# Substitutions at a nanobody interface on a T9SS type A sorting domain-containing protein

The site examined here poses a mixed chemical problem. A few greasy side chains lie on a β-strand surface, but threonines and basic residues surround them, and a neighbouring loop offers small side chains and exposed backbone. A binder has to cover the greasy part closely while still satisfying the polar groups around it. The target is a T9SS type A sorting domain-containing protein from a Poribacteria bacterium, and the sequence used may be one domain of it. The binder is a nanobody, numbered sequentially along its chain.

Target sequence: MICIRECYCMQIKLAKVKPGETVRRDFLMKPECCGQEEVDVFELLDNYPEPSNPETWIPYKLPEDAEVTIRIYSATGQLVRTLNPGRQTAGAYIDKNKAAYWDGRNDEGSKVASGVYFYTLQAGKYTATRKMTLLK

Starting nanobody sequence: EVQLVESGGGLVQPGGSLRLSCAASGGTFSLSIMGWFRQAPGKEREFVAAIFVRDGVTAYADSVKGRFTISADNSKNTAYLQMNSLKPEDTAVYYCAKSDLLNNYDWGQGTLVTVSS

Folding the sequences together gives this model.
Amino acid sequence: MICIRECYCMQIKLAKVKPGETVRRDFLMKPECCGQEEVDVFELLDNYPEPSNPETWIPYKLPEDAEVTIRIYSATGQLVRTLNPGRQTAGAYIDKNKAAYWDGRNDEGSKVASGVYFYTLQAGKYTATRKMTLLK
Amino acid sequence: EVQLVESGGGLVQPGGSLRLSCAASGGTFSLSIMGWFRQAPGKEREFVAAIFVRDGVTAYADSVKGRFTISADNSKNTAYLQMNSLKPEDTAVYYCAKSDLLNNYDWGQGTLVTVSS
């Protein structure tokens, strides 16, 4: 992976093997961004902070491009929130600027009750579920 | 159409154990959240434990963590609540609940648990 100037996460195959050969690249992200990526497994990770108060970030890893949807259920199984990150490229969505965000509100904008919630992620054929705790 | 049958309640001494069962019929068990709730006389129903059956992910009320364990057996369409180290304040009617993840949920009839000397 080659990083040139700006922080772009590009899925670039480095075609060169020697100094001085022509390299075809779009703008690459900063080295730290360029160093993130060879995600070969799907993974839904623990939210942070846990417990949420009330906001939390939901990190995940995608081994391939997918349409991502996250559904949050109460302990009684009521769907309280659908988060739609939309089409996401393969990669790690860990930092606050990439992870899914939940402000502790339902789809109508009202704060939900303190308690236990499940969140499930669907990304194409992949799905996983974790739990979280929301505090007042 | 969805029916939940609880069993396993009874009288037990403090420090004892009980295992509650909730057999589900109708609907899809693997795509459900199974839960246990309880209601003591004169109090509101409170959450005890839940399991997202497909993924086996569990959650517990703080008052029962470390003492109660929820599990599910997909081959038997049954959720279980193993209750250990029971205390008098655990005395309640325990209700099983099933959600189909489409905002439909059903409740069982309740099974009484009494923890007393």

On the target, strand residues Y73, V116 and F118 form the nonpolar centre. T120, T127, A128 and T129 extend it on one side, with R130 and K131 close by, and the loop from S74 to Q78 borders it on the other. In the starting nanobody, I33, A50, F52, V57 and A59 cover the centre, R54 and D55 reach the threonines, and S99 and L101 meet the loop side. Framework residues F37 and F47 add contacts with T76, A75 and V116. The structures are modelled, and the shifts in binding described below are a computational model's predictions, not observations.

1. The first mutant combines F52N + Y105M, and its predicted binding is much weaker than that of the template, which stays unchanged. In the template, binder F52 lies against target Y73, F118 and T129, while binder Y105 only grazes T76 and Q78. The mutant has no reliably predicted placement, so its new contacts cannot be read. Replacing an aromatic ring with a small polar amide at the nonpolar centre is a likely contributor, but the two substitutions are not separated.

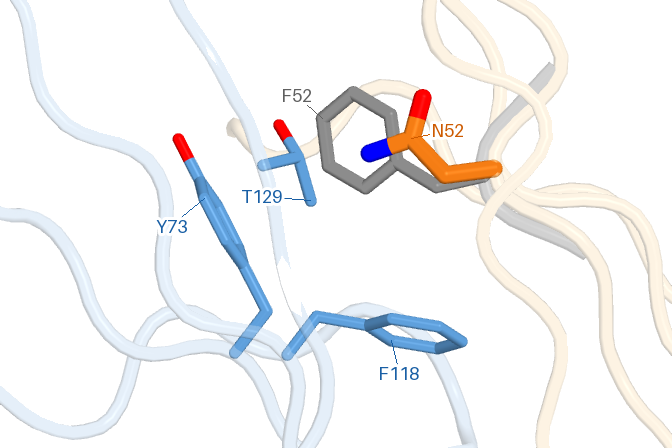
Close-up of F52N, laid onto the earlier design's pose, with the old side chain gray, the new one orange, and target residues Y73, F118 and T129 blue. The close-ups each come from a single predicted structure, whose polar contacts are dashed; the text follows the consensus of the predictions, so the two can differ.

2. D55R + L101I is predicted to be strongly deleterious, and the template is kept. Binder D55 hydrogen-bonds to target T129 and rests against it, and binder L101 touches Y73. Neither contact can be traced in the mutant, whose docked position is uncertain. Arginine may be poorly suited here because it brings positive charge towards a region that already holds target R130 and K131. The part played by L101I remains unknown.

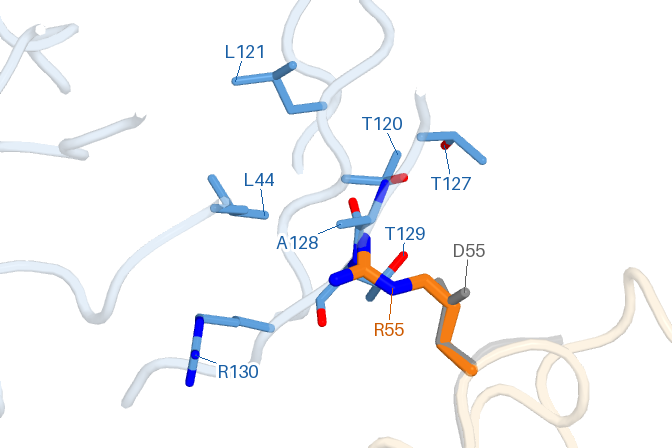
Close-up of D55R, laid onto the earlier design's pose, with target residues L44, T120, L121, T127, A128, T129 and R130.

3. The mutant with F52S + D55H is far less likely to bind, by the model, so the template does not change. Binder F52 supplies aromatic contact with target Y73, F118 and T129, and binder D55 supplies the hydrogen bond to T129. The model finds no dependable arrangement for the pair of replacements. Serine is too small and polar to replace the phenylalanine's nonpolar cover, which plausibly contributes, though histidine's share cannot be told apart.

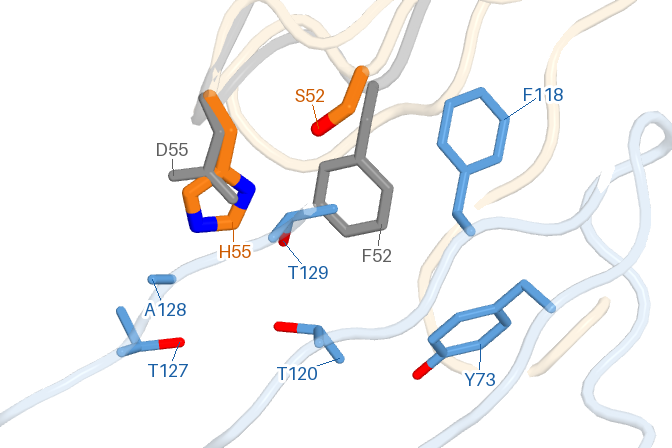
Close-up of F52S and D55H, laid onto the earlier design's pose, with target residues Y73, F118, T120, T127, A128 and T129.

4. Y105P alone is predicted to be beneficial, by a clear margin, and becomes part of the template. Tyrosine at this CDR3 position makes only slight contact with target T76 and Q78, whereas proline rests firmly against T76. Elsewhere, binder A59 gains contact with K131 and binder R54 loses its hydrogen bond to T120. The compact, nonpolar proline may suit the threonine better than the larger tyrosine does, enough to offset that loss.

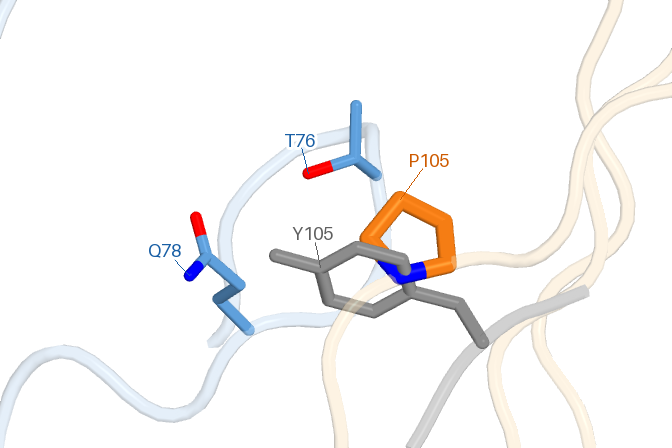
Close-up of Y105P with target residues T76 and Q78.

5. F52S, now tested alone on the Y105P template, makes predicted binding much weaker and is not carried forward. Before the change, binder F52 covers target Y73, F118, T120 and T129. Afterwards the model cannot place the nanobody with confidence. The result isolates this substitution: removing the ring is enough for a large predicted loss. The likely reason is that serine leaves the nonpolar surface of Y73 and F118 poorly covered.

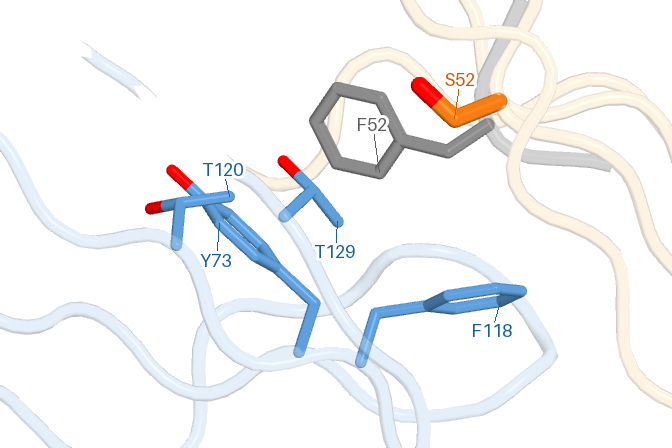
Close-up of F52S, laid onto the earlier design's pose, with target residues Y73, F118, T120 and T129.

6. With V57S, predicted affinity decreases sharply, and the template again stands. Binder V57 lies against target F118, T129 and R130, a mixed surface with an aromatic ring at one end and a charged residue at the other. No trustworthy pose emerges for the serine mutant. Serine is smaller and more polar than valine, so a loss of nonpolar cover over F118 is a reasonable inference.

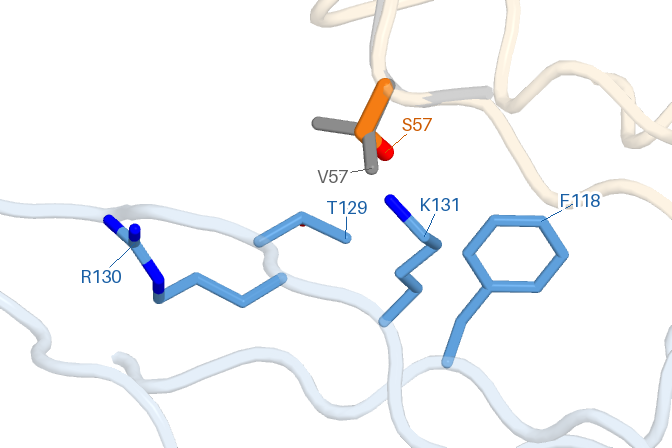
Close-up of V57S, laid onto the earlier design's pose, with target residues F118, T129, R130 and K131.

7. D55R + L101M has a strongly negative predicted effect, leaving the template as it was. The template's aspartate still bonds to target T129, and its L101 still meets Y73; in the mutant, the interface is not resolved well enough to show what replaces them. As in the earlier D55R mutant, added positive charge near R130 and K131 is a possible cause. Methionine's effect is not isolated, so this result does not show whether L101 tolerates it.

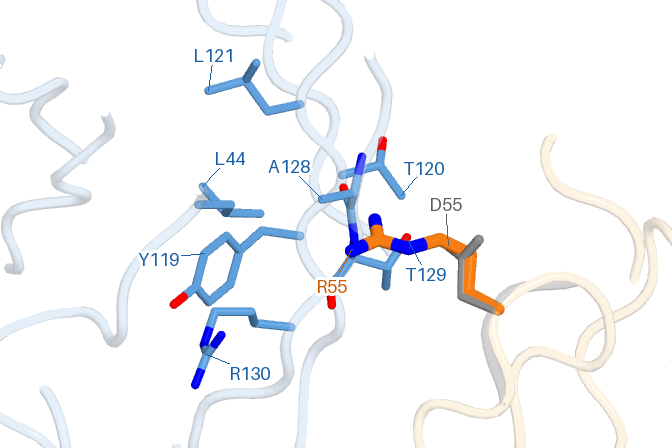
Close-up of D55R, laid onto the earlier design's pose, with target residues L44, Y119, T120, L121, A128, T129 and R130.

8. V57I is predicted to be deleterious, plainly but less severely than V57S, and is not kept. Isoleucine touches the same target residues as valine: F118, T129 and R130. The listed contacts therefore do not explain the decline. The extra bulk may fit less comfortably, but that is only a suggestion. The comparison does show that a nonpolar side chain is not sufficient here, because its size or shape also appears to matter.

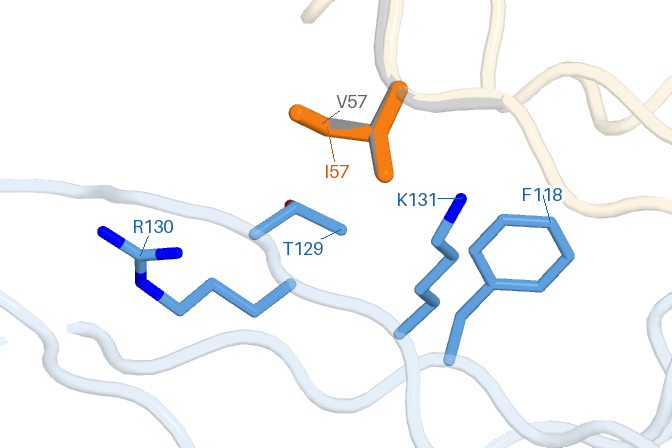
Close-up of V57I with target residues F118, T129, R130 and K131.

9. A59V makes the mutant far less likely to bind, by the model, and the template is retained. Binder A59 is a small residue set against target V116, F118 and K131. With valine in its place, the predicted complex loses its defined position. Both side chains are nonpolar, so polarity is not the issue; the more probable problem is valine's larger size at a closely packed position.

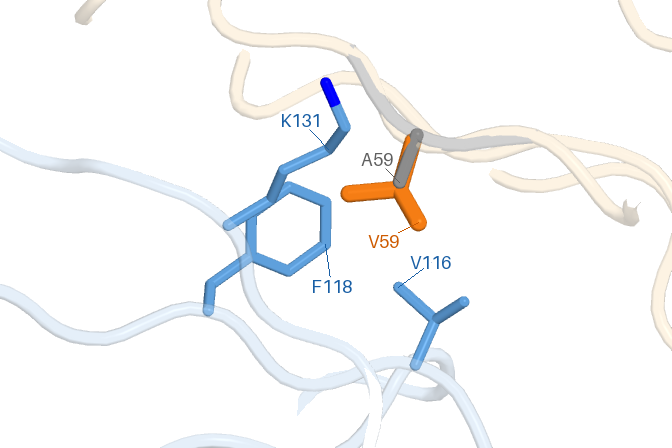
Close-up of A59V, laid onto the earlier design's pose, with target residues V116, F118 and K131.

10. R54E is predicted to be strongly deleterious, so arginine remains in the template. There, binder R54 hydrogen-bonds to target T127. The glutamate mutant lacks a pose that can be relied on, and the fate of that bond is unclear. Glutamate is shorter and reverses the charge, and either difference could matter. The result cannot say which, nor does it prove that the hydrogen bond itself is essential.

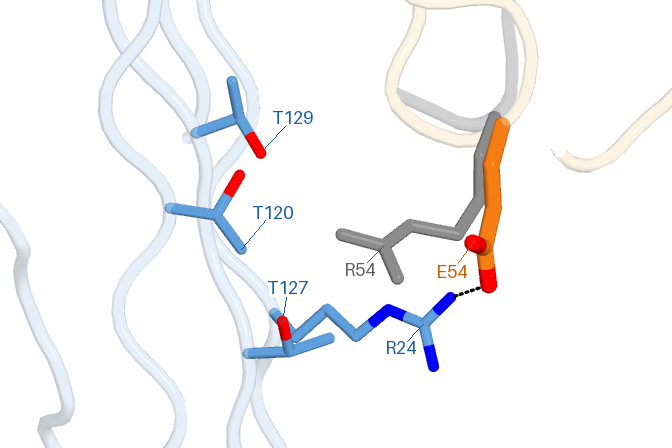
Close-up of R54E with target residues R24, T120, T127 and T129.

11. Predicted binding is much weaker for F52N + A59E, and neither substitution enters the template. Binder F52 covers target Y73, F118, T120 and T129, while A59 sits against V116, F118 and K131. The model offers no settled view of the altered interface. Both replacements put polar groups where the template has nonpolar ones beside F118, a plausible shared fault, although their separate contributions are unknown.

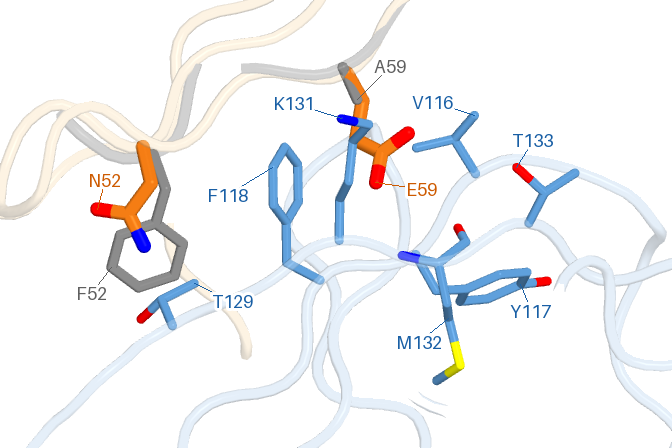
Close-up of F52N and A59E, laid onto the earlier design's pose, with target residues V116, Y117, F118, T129, K131, M132 and T133.

12. The predicted effect of V57E + S99R is strongly negative, and the template is unchanged. Binder V57 touches target F118, T129 and R130; across the site, the side chain of S99 hydrogen-bonds to the backbone of T76 and G77. These contacts cannot be followed into the mutant, because its placement is unreliable. Glutamate might be expected to attract R130, yet any such benefit does not rescue the pair. Which substitution does more harm is unresolved.

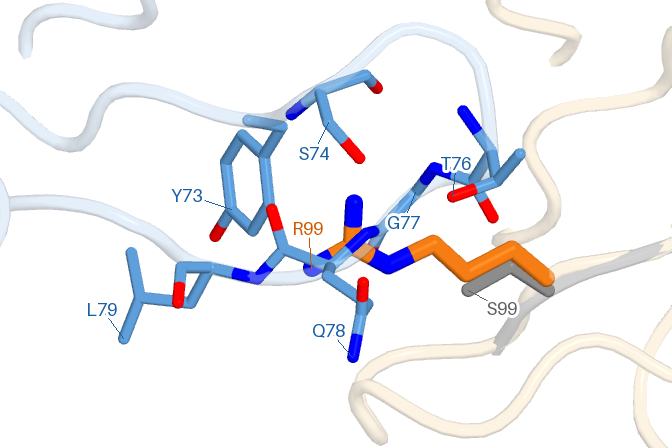
Close-up of S99R, laid onto the earlier design's pose, with target residues Y73, S74, T76, G77, Q78 and L79.

13. D55F brings a large increase in predicted affinity and is carried forward in the template. The aspartate's hydrogen bond to target T129 disappears, and binder R54 also loses its bond to T127. In exchange, F55 spreads over T120, T127, A128 and T129. The aromatic ring probably makes better use of the nonpolar portions of these side chains, and in the model this broader contact outweighs two lost hydrogen bonds.

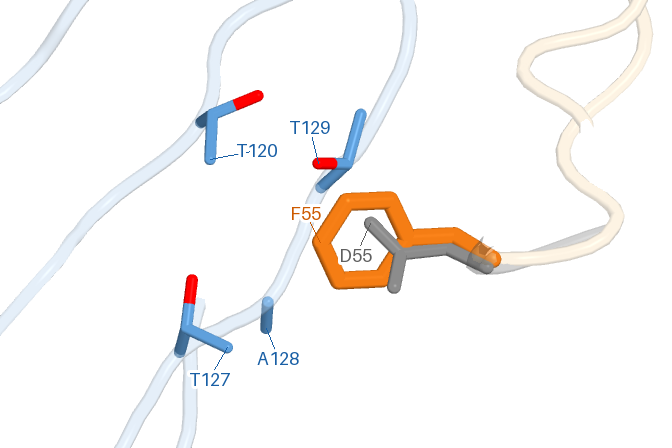
Close-up of D55F with target residues T120, T127, A128 and T129.

14. S99N + N103G is more likely to bind, by the model, with a clear gain, and both substitutions join the template. Binder S99 contacts target G77 and hydrogen-bonds to its backbone; N99 does the same with both T76 and G77. Binder N103 has no lasting target contact beforehand, and G103 only brushes G77 and Q78. The added contacts of asparagine, a somewhat longer polar side chain, offer a plausible explanation, but the gain belongs to the pair.

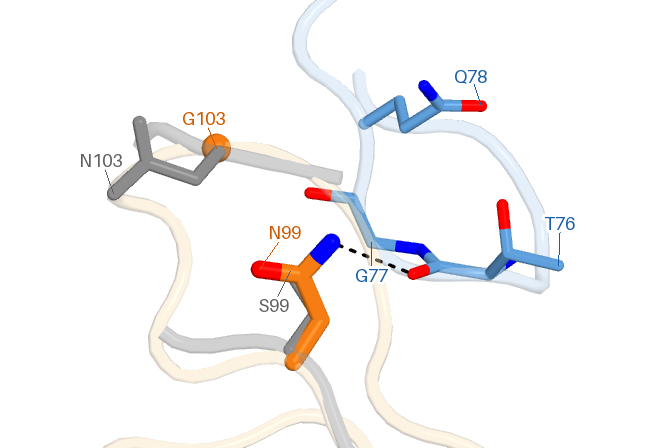
Close-up of S99N and N103G with target residues T76, G77 and Q78.

15. N99R causes predicted affinity to decrease greatly, and asparagine stays in the template. The existing N99 side chain hydrogen-bonds to the backbone of target T76 and G77 and rests against both residues. The arginine mutant gives no firm prediction of how the loop is engaged. Arginine is polar too, so its greater length and positive charge are the likelier obstacles at this position.

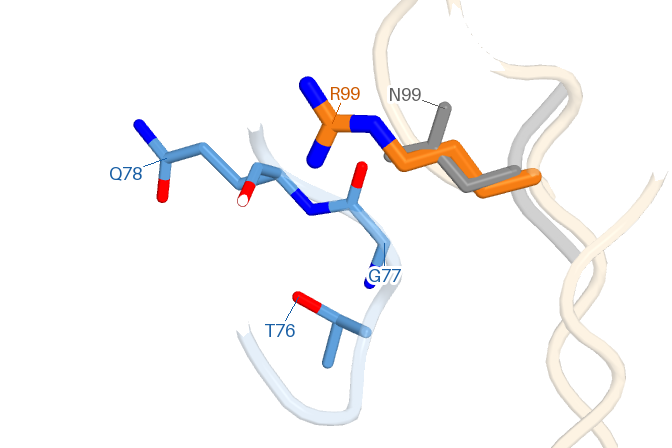
Close-up of N99R with target residues T76, G77 and Q78.

16. A50V is predicted to be strongly deleterious, and the template keeps its alanine. Binder A50 touches target F118, near the middle of the nonpolar patch. The valine mutant has no well-supported binding position, so the altered contact cannot be inspected. Since valine is also nonpolar, its added bulk is the simplest explanation: there may be little spare room between this part of CDR2 and the target.

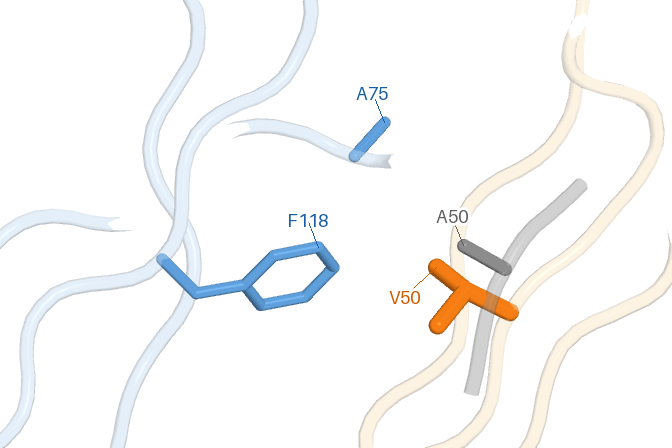
Close-up of A50V with target residues A75 and F118.

17. I33R leaves predicted binding much weaker, and the substitution is rejected. Binder I33, in CDR1, lies against target Y73, G77 and F118. With arginine there, the model gives no dependable complex. A long, charged side chain is a poor replacement for isoleucine against two aromatic residues, and the cost of burying its charge is a likely reason for the loss.

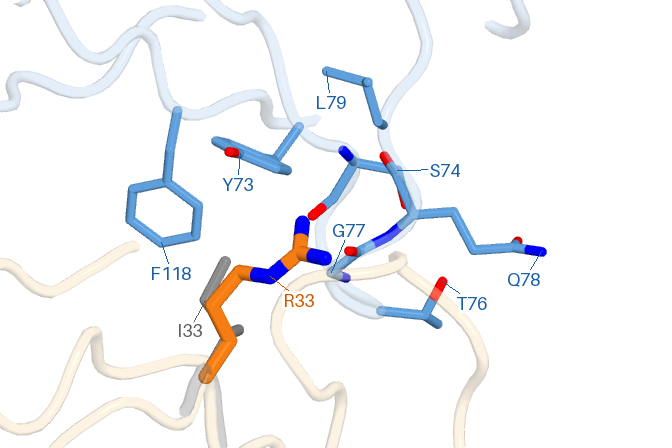
Close-up of I33R, laid onto the earlier design's pose, with target residues Y73, S74, T76, G77, Q78, L79 and F118.

The best design overall is the template from mutant 14, carrying D55F, S99N, N103G and Y105P. Its predicted binding is far stronger than that of the starting nanobody, and its modelled interface is confident.

Final nanobody sequence: EVQLVESGGGLVQPGGSLRLSCAASGGTFSLSIMGWFRQAPGKEREFVAAIFVRFGVTAYADSVKGRFTISADNSKNTAYLQMNSLKPEDTAVYYCAKNDLLGNPDWGQGTLVTVSS

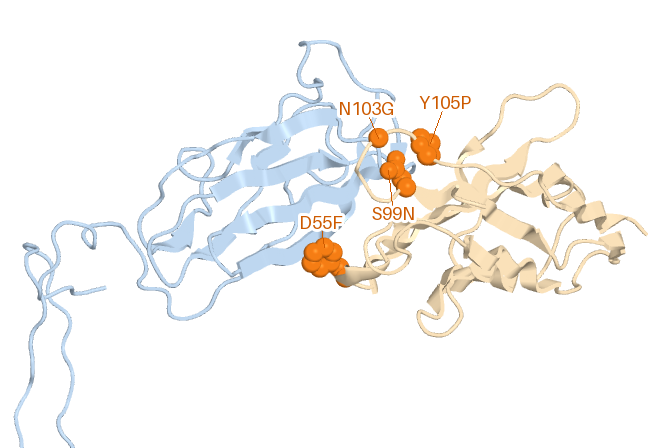
The whole final complex, with the target pale blue, the binder pale orange, and the side chains that differ from the start shown as orange spheres.

The predictions favor a binder that covers target Y73 and F118 with closely fitted nonpolar side chains. Binder F52 is central: serine alone is strongly unfavorable there, and asparagine fails in both combinations tried. I33 supports the same patch, where arginine is unsuitable. A50 and A59 appear to need small side chains, since valine is costly at either position. V57 favors valine over both serine and isoleucine, so neither reduced nonpolar cover nor extra bulk is welcome.

Beside this centre, the threonine-rich strands favor an aromatic residue at binder position 55. Phenylalanine there is the clearest single gain, while arginine and histidine fail only in combinations that leave their own effects uncertain. R54 should not become glutamate on the evidence of the template tested, but its hydrogen bonds are not indispensable, because the improved D55F design loses the one to T127.

At the target loop, the predictions favor a compact polar side chain at position 99 that can hydrogen-bond to the backbone of T76 and G77. Asparagine is promising, though its gain came together with N103G; arginine is best avoided. Proline at position 105 suits T76. L101 remains an open question, because its substitutions were always paired with D55R. The backbone hydrogen bond from binder T58 to target K131 and the framework contacts of F37, F47 and W107 also belong to the final interface, but no substitution tests their importance.